Target, a helix-turn-helix transcriptional regulator from Streptomyces (possibly a single domain): MPPVRTSNNRTLRDIAGEAREVIERGVEDPDISPVLIARTLGISVRTLHRSFSTTGESVMALVRRRRLQKAHEDLVQSGDIAKVSEIAARWLFSDASHFIRNFKSIYGATPAAYLRSLKNTRDS

Starting nanobody, numbered sequentially along the chain: QVQLQESGGGLVQAGDSLRLSCAASGRALSKYSIGWFRQAPGKEREFVAGIDLLVGITHYADFVKGRFTISRDNVKNTVYLQMNSLKPEDTAVYYCAAVRIGYDWLKESNYDYWGQGTQVTVSS

Predicted complex (target, then binder):
């Protein structure tokens, strides 16, 4: 009845996948960290970092990217420029300039410009 | 669940223009960006240009330098790559591919769906 799988049989790819699930569940947790993630998975921090070596993105870079994606989802859902600061804060971006720069890097425009483009697309 | 089909490739002379088409079909296309990649003989595949299907924001590789323009037709679910001032070094197989919006569109490994490719040959 118990699962056959043990920590000794987990590949680095398996560990990275499990870490992504932990990150998804804890994306709103301000205390999320490599130590917390590794503890949850029953592995060392070194093993966690090693599992991400092939992804091209560190563990905490992934956390930040997932938070940015959640903020994007909320912005698209609301369509309201007035909610940009509220949504950024919900996803733990305390520095508006940093949020705007990171958003522009991934989505190609500032949040305000992005919402205007979205509105133009929906109105056409 | 996304299918992509390129067309419009061929043999042209240096200085000519050519327009590639990427016909997209499937579910939830507005959740994706379409990117064009190219692969010359003996070289690694490289990003050329991309367009967000939700809001229409575009991205270009530095080597494009305004010679190529990406656009979309929302009614036909087709993405176009207009290639002007073609050079022999633009000779390659061109692929269109789809990546979820919010993922790094420069990373080839993030693209979930790929077309079959269309050959572009530019003679001197």
């Amino acid at each position: 009845m118990p699962p056959v799988r043990t920590s000794n049989n987990r590949t680095l790819r398996d560990i990275a996948g499990e870490a992504r699930e932990v990150i998804e569940r804890g994306v709103e947790d301000p205390d999320i960290s490599p130590v917390l993630i590794a503890r949850t998975l029953g592995i060392s921090v070194r093993t966690l970092h090693r599992s991400f070596s092939t992804t091209g993105e560190s563990v905490m870079a992934l956390v930040r990217r997932r938070r940015l994606q959640k903020a994007h989802e909320d912005l698209v859902q609301s369509g309201d420029i007035a909610k940009v600061s509220e949504i950024a804060a919900r996803w733990l971006f305390s520095d508006a300039s940093h949020f705007i720069r990171n958003f522009k890097s991934i989505y190609g425009a500032t949040p305000a410009a992005y919402l205007r483009s979205l509105k133009n697309t929906r109105d056409s | 669940q996304v299918q992509l089909q390129e067309s419009g490739g061929g043999l042209v002379q240096a200085g000519d223009s050519l327009r590639l088409s990427c016909a997209a079909s499937g579910r939830a296309l507005s959740k994706y960006s379409i990117g064009w990649f190219r692969q010359a003989p003996g070289k690694e595949r490289e990003f050329v240009a991309g367009i967000d299907l939700l809001v229409g924001i575009t991205h270009y590789a530095d080597f494009v330098k305004g010679r190529f323009t990406i656009s979309r037709d929302n009614v036909k679910n087709t993405v176009y790559l207009q290639m002007n001032s073609l050079k022999p070094e633009d000779t390659a197989v061109y692929y269109c591919a789809a990546v979820r919006i919010g993922y790094d569109w420069l990373k080839e490994s993030n693209y979930d769906y790929w077309g079959q490719g269309t050959q572009v040959t530019v003679s001197s």

All structures and effects described here come from computational prediction, and none has been measured.

## Trial 1

Problem: The binder's Val55, in CDR2, packs against the target's helical residues Tyr114, Ser117 and Leu118. With the starting nanobody as the template, what does the mutation Val55 to Asp do?

Solution: The variant is predicted to bind much more weakly, and it has no reliable pose. A charged carboxylate probably pays heavily for losing water against this largely nonpolar patch.

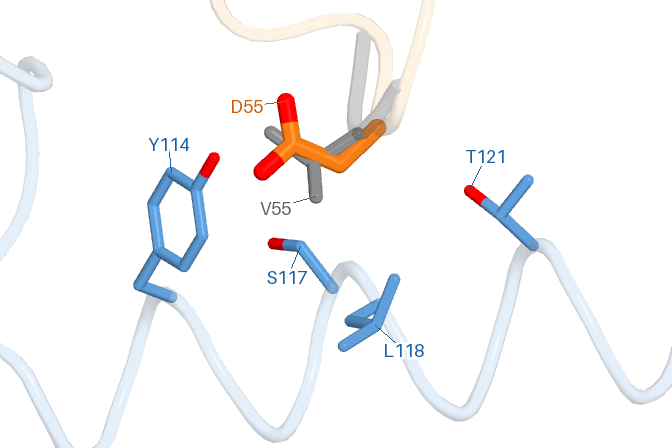
Val55 to Asp, overlaid on the template's pose by target Tyr114, Ser117, Leu118 and Thr121, with the old side chain gray, the new one orange and target residues blue. Each close-up shows one of several predicted models, with close polar atoms joined by dashes; a bond that most other predictions lack is treated as absent in the text.

## Trial 2

Problem: In CDR3, the binder's Gly102 makes a backbone hydrogen bond to the target's Gln69. What follows from Gly102 to Ala?

Solution: Predicted binding is far weaker, and the model cannot place the binder confidently. Even a methyl group may crowd the target, or the loop may need backbone angles that favor glycine.

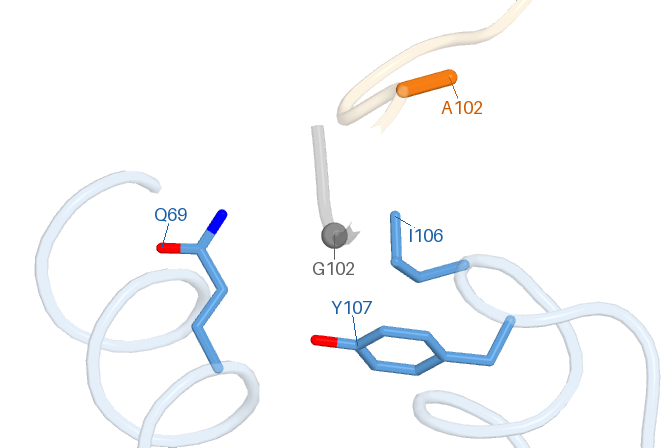
Gly102 to Ala, overlaid on the template's pose by target Gln69, Ile106 and Tyr107.

## Trial 3

Problem: The binder's Ile57, in CDR2, rests on target Gly108 and Tyr114. How does Ile57 to Leu fare?

Solution: It is predicted to bind more weakly, with an uncertain pose. Leucine is equally large but branches farther from the backbone, so shape probably matters here.

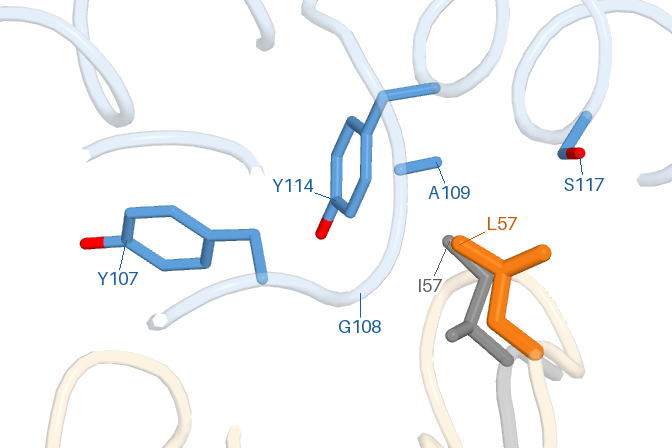
Ile57 to Leu, with target Tyr107, Gly108, Ala109, Tyr114 and Ser117.

## Trial 4

Problem: The binder's Val55 lies against target Tyr114, Ser117 and Leu118. What is the effect of Val55 to Leu?

Solution: Much weaker binding is predicted, and no dependable pose emerges. Being nonpolar is apparently not enough. Like aspartate, leucine lacks valine's branch at the beta carbon, and it may also be too long.

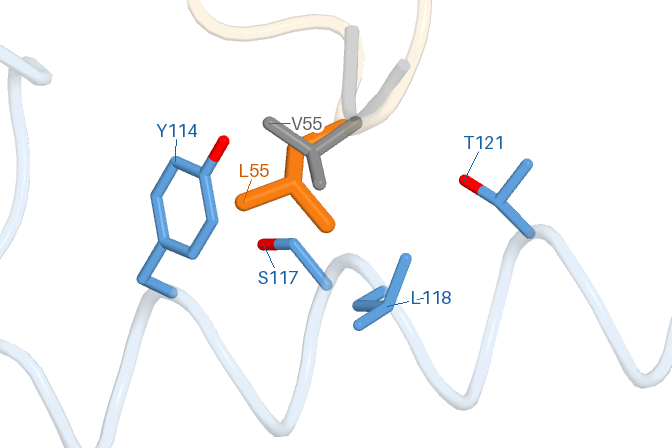
Val55 to Leu, overlaid on the template's pose by target Tyr114, Ser117, Leu118 and Thr121.

## Trial 5

Problem: The binder's Ser30, in CDR1, has no consistent contact with the target. What does Ser30 to Gly do?

Solution: This variant is predicted to bind far more weakly and cannot be positioned with confidence. Contacts do not explain this, though glycine might loosen CDR1 and disturb neighboring loops.

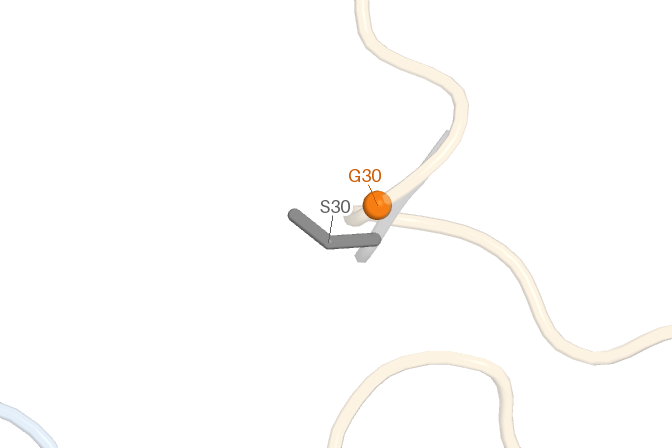
Ser30 to Gly, overlaid on the template's pose, with no target residue near enough to draw.

## Trial 6

Problem: In CDR2, the binder's Leu54 packs against target Val76 and Leu118. What comes of Leu54 to Ile?

Solution: Predicted binding weakens sharply, leaving the pose unresolved. Moving the branch toward the backbone may spoil the fit against these two nonpolar residues.

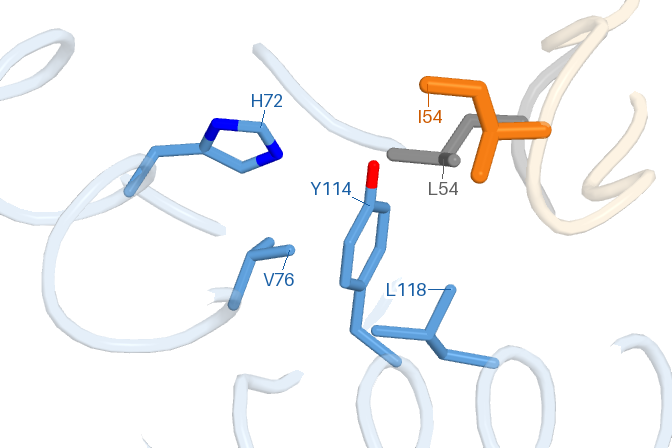
Leu54 to Ile, with target His72, Val76, Tyr114 and Leu118.

## Trial 7

Problem: The binder's Val55 contacts target Tyr114, Ser117 and Leu118. How does Val55 to Thr compare?

Solution: The variant is predicted to bind more tightly and becomes the template. Thr55 keeps all three contacts and adds a backbone hydrogen bond to target Thr121. Threonine shares valine's compact, beta-branched shape, which probably preserves the packing. The new bond does not by itself show a role for the hydroxyl.

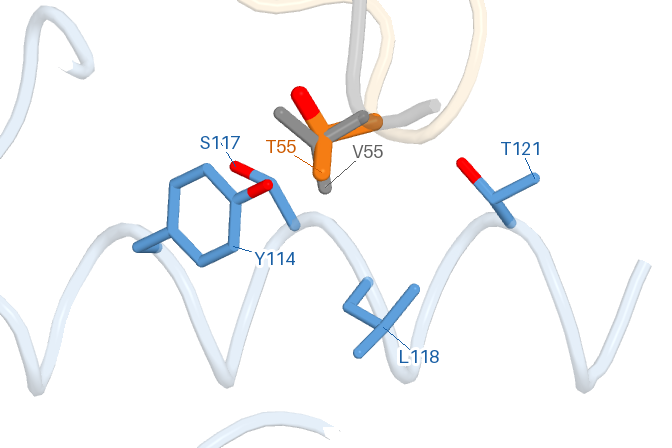
Val55 to Thr, with target Tyr114, Ser117, Leu118 and Thr121.

## Trial 8

Problem: The binder's Asp104, in CDR3, only grazes target Ile106. What does Asp104 to Phe do?

Solution: Predicted binding is about the same, so the template stands. Phe104 packs against Ile106, but the binder's Trp105 loses its hydrogen bond to that residue's backbone. The gain and loss may cancel.

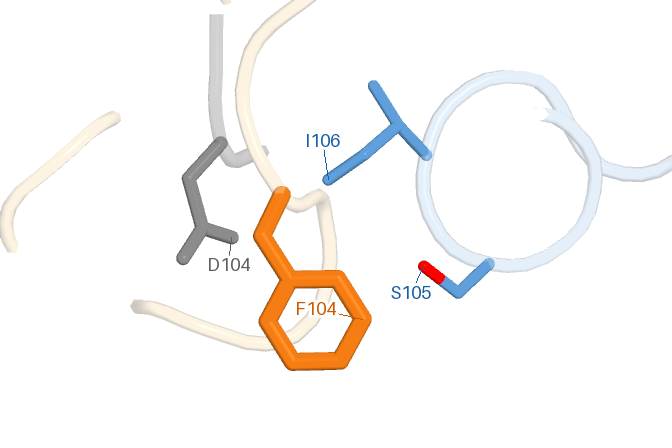
Asp104 to Phe, with target Ser105 and Ile106.

## Trial 9

Problem: The binder's His59, in CDR2, makes slight contact with target Tyr107 and Gly108. What follows from His59 to Gln?

Solution: The design is predicted to bind much more weakly, with no trustworthy pose. Such light contacts hardly account for this; the ring may help support nearby binder residues.

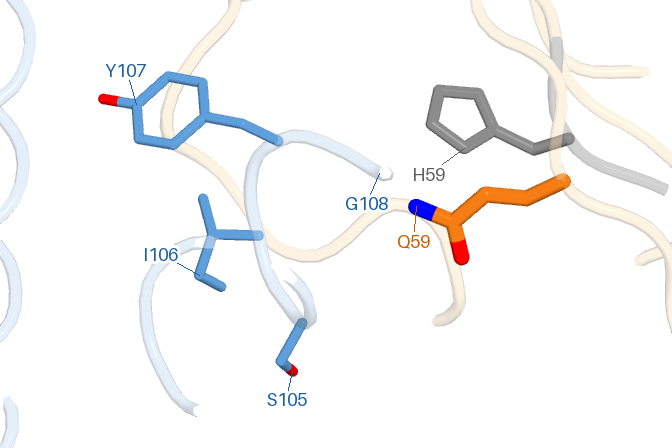
His59 to Gln, with target Ser105, Ile106, Tyr107 and Gly108.

## Trial 10

Problem: The backbone of the binder's Gly102 hydrogen-bonds to target Gln69. How does Gly102 to Met fare?

Solution: Far weaker binding is predicted, and the binder's placement is uncertain. A long, flexible side chain does no better than alanine's, suggesting that the loop needs glycine's small size or backbone freedom.

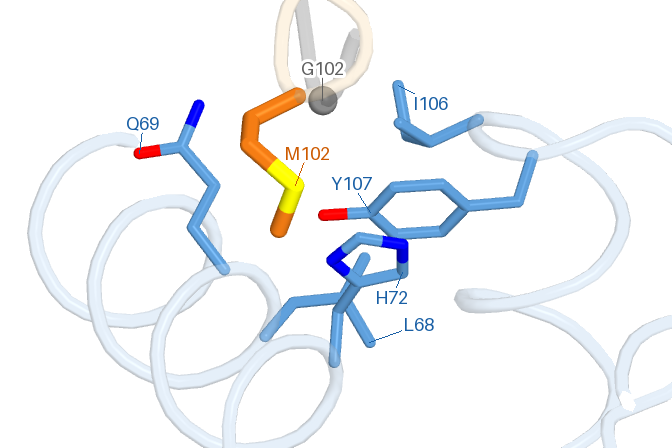
Gly102 to Met, overlaid on the template's pose by target Leu68, Gln69, His72, Ile106 and Tyr107.

## Trial 11

Problem: In CDR3, the binder's Trp105 donates a hydrogen bond to the backbone of target Ile106. What is the effect of Trp105 to Phe?

Solution: Tighter binding is predicted, and Phe105 joins Thr55 in the template. Phenylalanine cannot donate that bond, but packs against Ile106 instead. The smaller ring may sit more snugly on this nonpolar side chain.

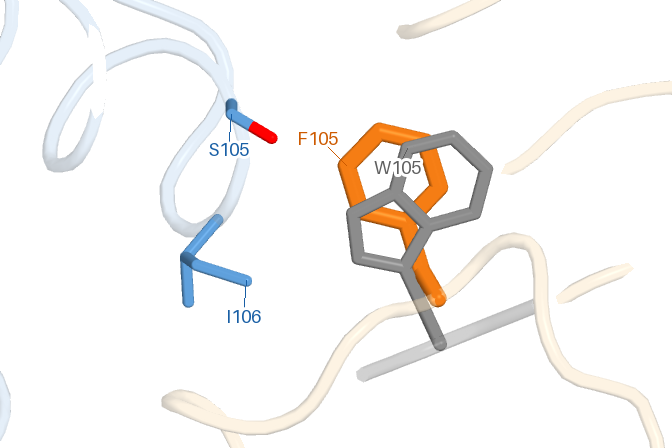
Trp105 to Phe, with target Ser105 and Ile106.

## Trial 12

Problem: The binder's Ile101, in CDR3, leans on target Tyr107. What does Ile101 to Glu do?

Solution: The variant is predicted to bind far more weakly and finds no convincing pose. Glutamate probably sacrifices nonpolar packing while forcing a charge against the aromatic ring.

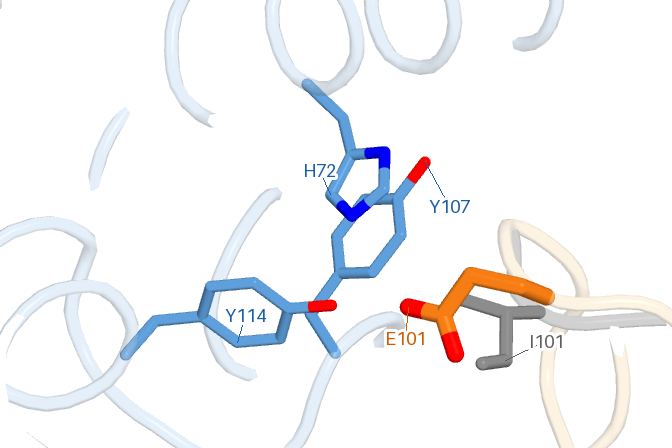
Ile101 to Glu, overlaid on the template's pose by target His72, Tyr107 and Tyr114.

## Trial 13

Problem: The binder's Thr55 packs on target Tyr114, Ser117 and Leu118, with a backbone hydrogen bond to Thr121. With Phe105 now present, what comes of Thr55 to Val?

Solution: Predicted binding hardly changes, and Thr55 stays. Val55 keeps all these contacts, including the bond to Thr121, which therefore needs no hydroxyl at 55. Elsewhere, binder Asp52 gains a hydrogen bond to target Tyr114, while binder Leu54 loses its packing on Leu118. The shared shape seems to matter most, with threonine's earlier advantage depending on context.

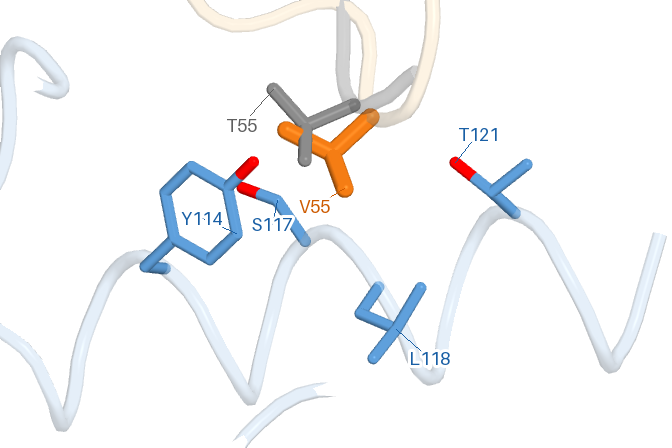
Thr55 to Val, with target Tyr114, Ser117, Leu118 and Thr121.

## Trial 14

Problem: The binder's Gly102 engages target Gln69 through a backbone hydrogen bond. What follows from Gly102 to Pro?

Solution: Predicted binding is again much weaker, without a reliable pose. Proline restricts the backbone and removes its amide hydrogen, but the alanine and methionine results suggest that simply having a side chain is enough to interfere.

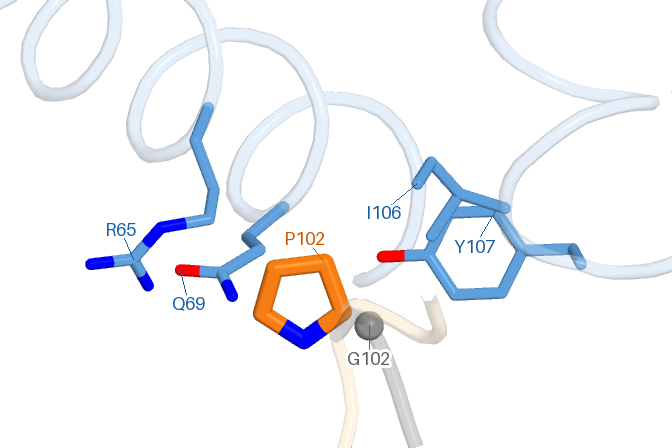
Gly102 to Pro, overlaid on the template's pose by target Arg65, Gln69, Ile106 and Tyr107.

## Trial 15

Problem: The binder's Asp104 brushes target Ile106, and its neighbor is now Phe105. How does Asp104 to Phe fare on this template?

Solution: It is predicted to bind much more weakly, and its pose is unclear. The same mutation was neutral beside Trp105, so the two positions appear coupled. Adjacent phenylalanines may compete for Ile106 or reshape the loop.

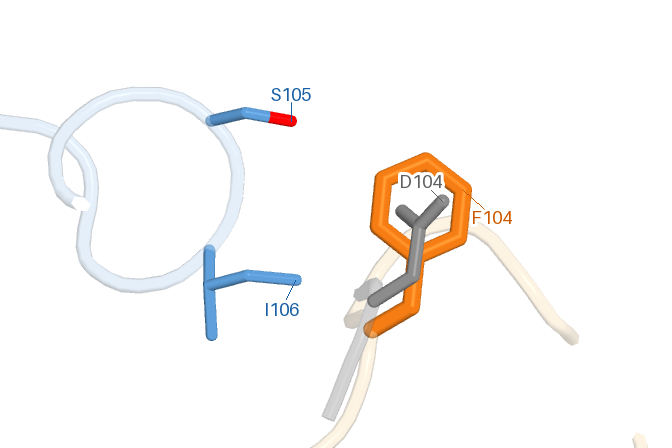
Asp104 to Phe, with target Ser105 and Ile106.

## Trial 16

Problem: The binder's Asp52, in CDR2, lightly touches target Tyr114. What does Asp52 to Asn do?

Solution: The variant is predicted to bind more tightly and becomes the template. Asn52 makes only faint contact with target Tyr107 and Tyr114, too little to explain the gain. A neutral amide may be easier than a charge to shelter beside these rings.

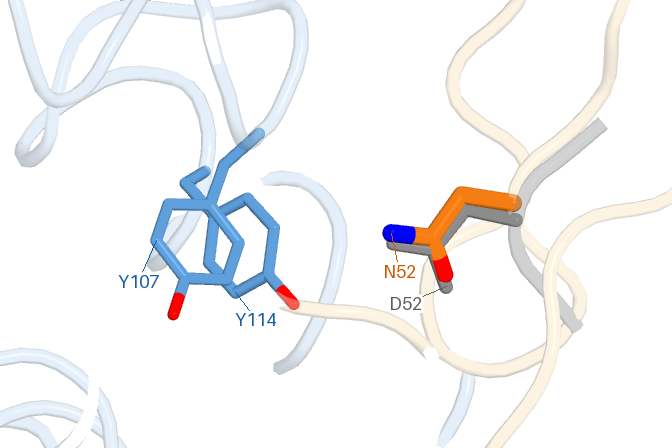
Asp52 to Asn, with target Tyr107 and Tyr114.

## What this target wants

The best design carries Asp52 to Asn, Val55 to Thr and Trp105 to Phe. It has a confidently modelled interface and is predicted to bind much more tightly than the starting nanobody.

Final sequence: QVQLQESGGGLVQAGDSLRLSCAASGRALSKYSIGWFRQAPGKEREFVAGINLLTGITHYADFVKGRFTISRDNVKNTVYLQMNSLKPEDTAVYYCAAVRIGYDFLKESNYDYWGQGTQVTVSS

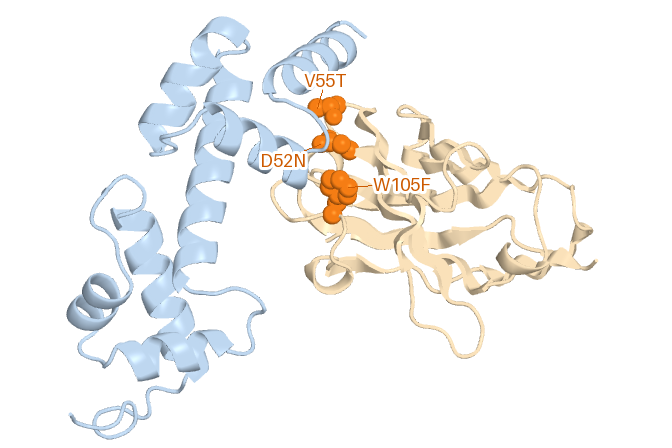
The final complex, with the target pale blue, the binder pale orange and side chains that differ from the start as orange spheres.

In CDR2, the predictions favor precisely shaped, uncharged side chains. Leu54 packs on target Leu118, and Ile57 spans target Gly108, Ala109, Tyr114 and Ser117. Position 55 suits a small beta-branched residue, threonine or valine, against the helix bearing Tyr114, Ser117, Leu118 and Thr121. Asparagine is preferred to aspartate at 52.

In CDR3, they favor nonpolar Ile101 on target Tyr107, glycine at 102 for the backbone bond to target Gln69, and Phe105 on target Ile106 and Gly108, with Asp104 also against Ile106. Tyr103, never varied, packs on and hydrogen-bonds to target Arg65.

The predictions argue against negative charge at binder positions 55 and 101, leucine at 55, exchanging leucine and isoleucine at 54 or 57, replacing Gly102, and pairing phenylalanines at 104 and 105. They also favor keeping the binder's Ser30 and His59, despite their little or no contact with the target.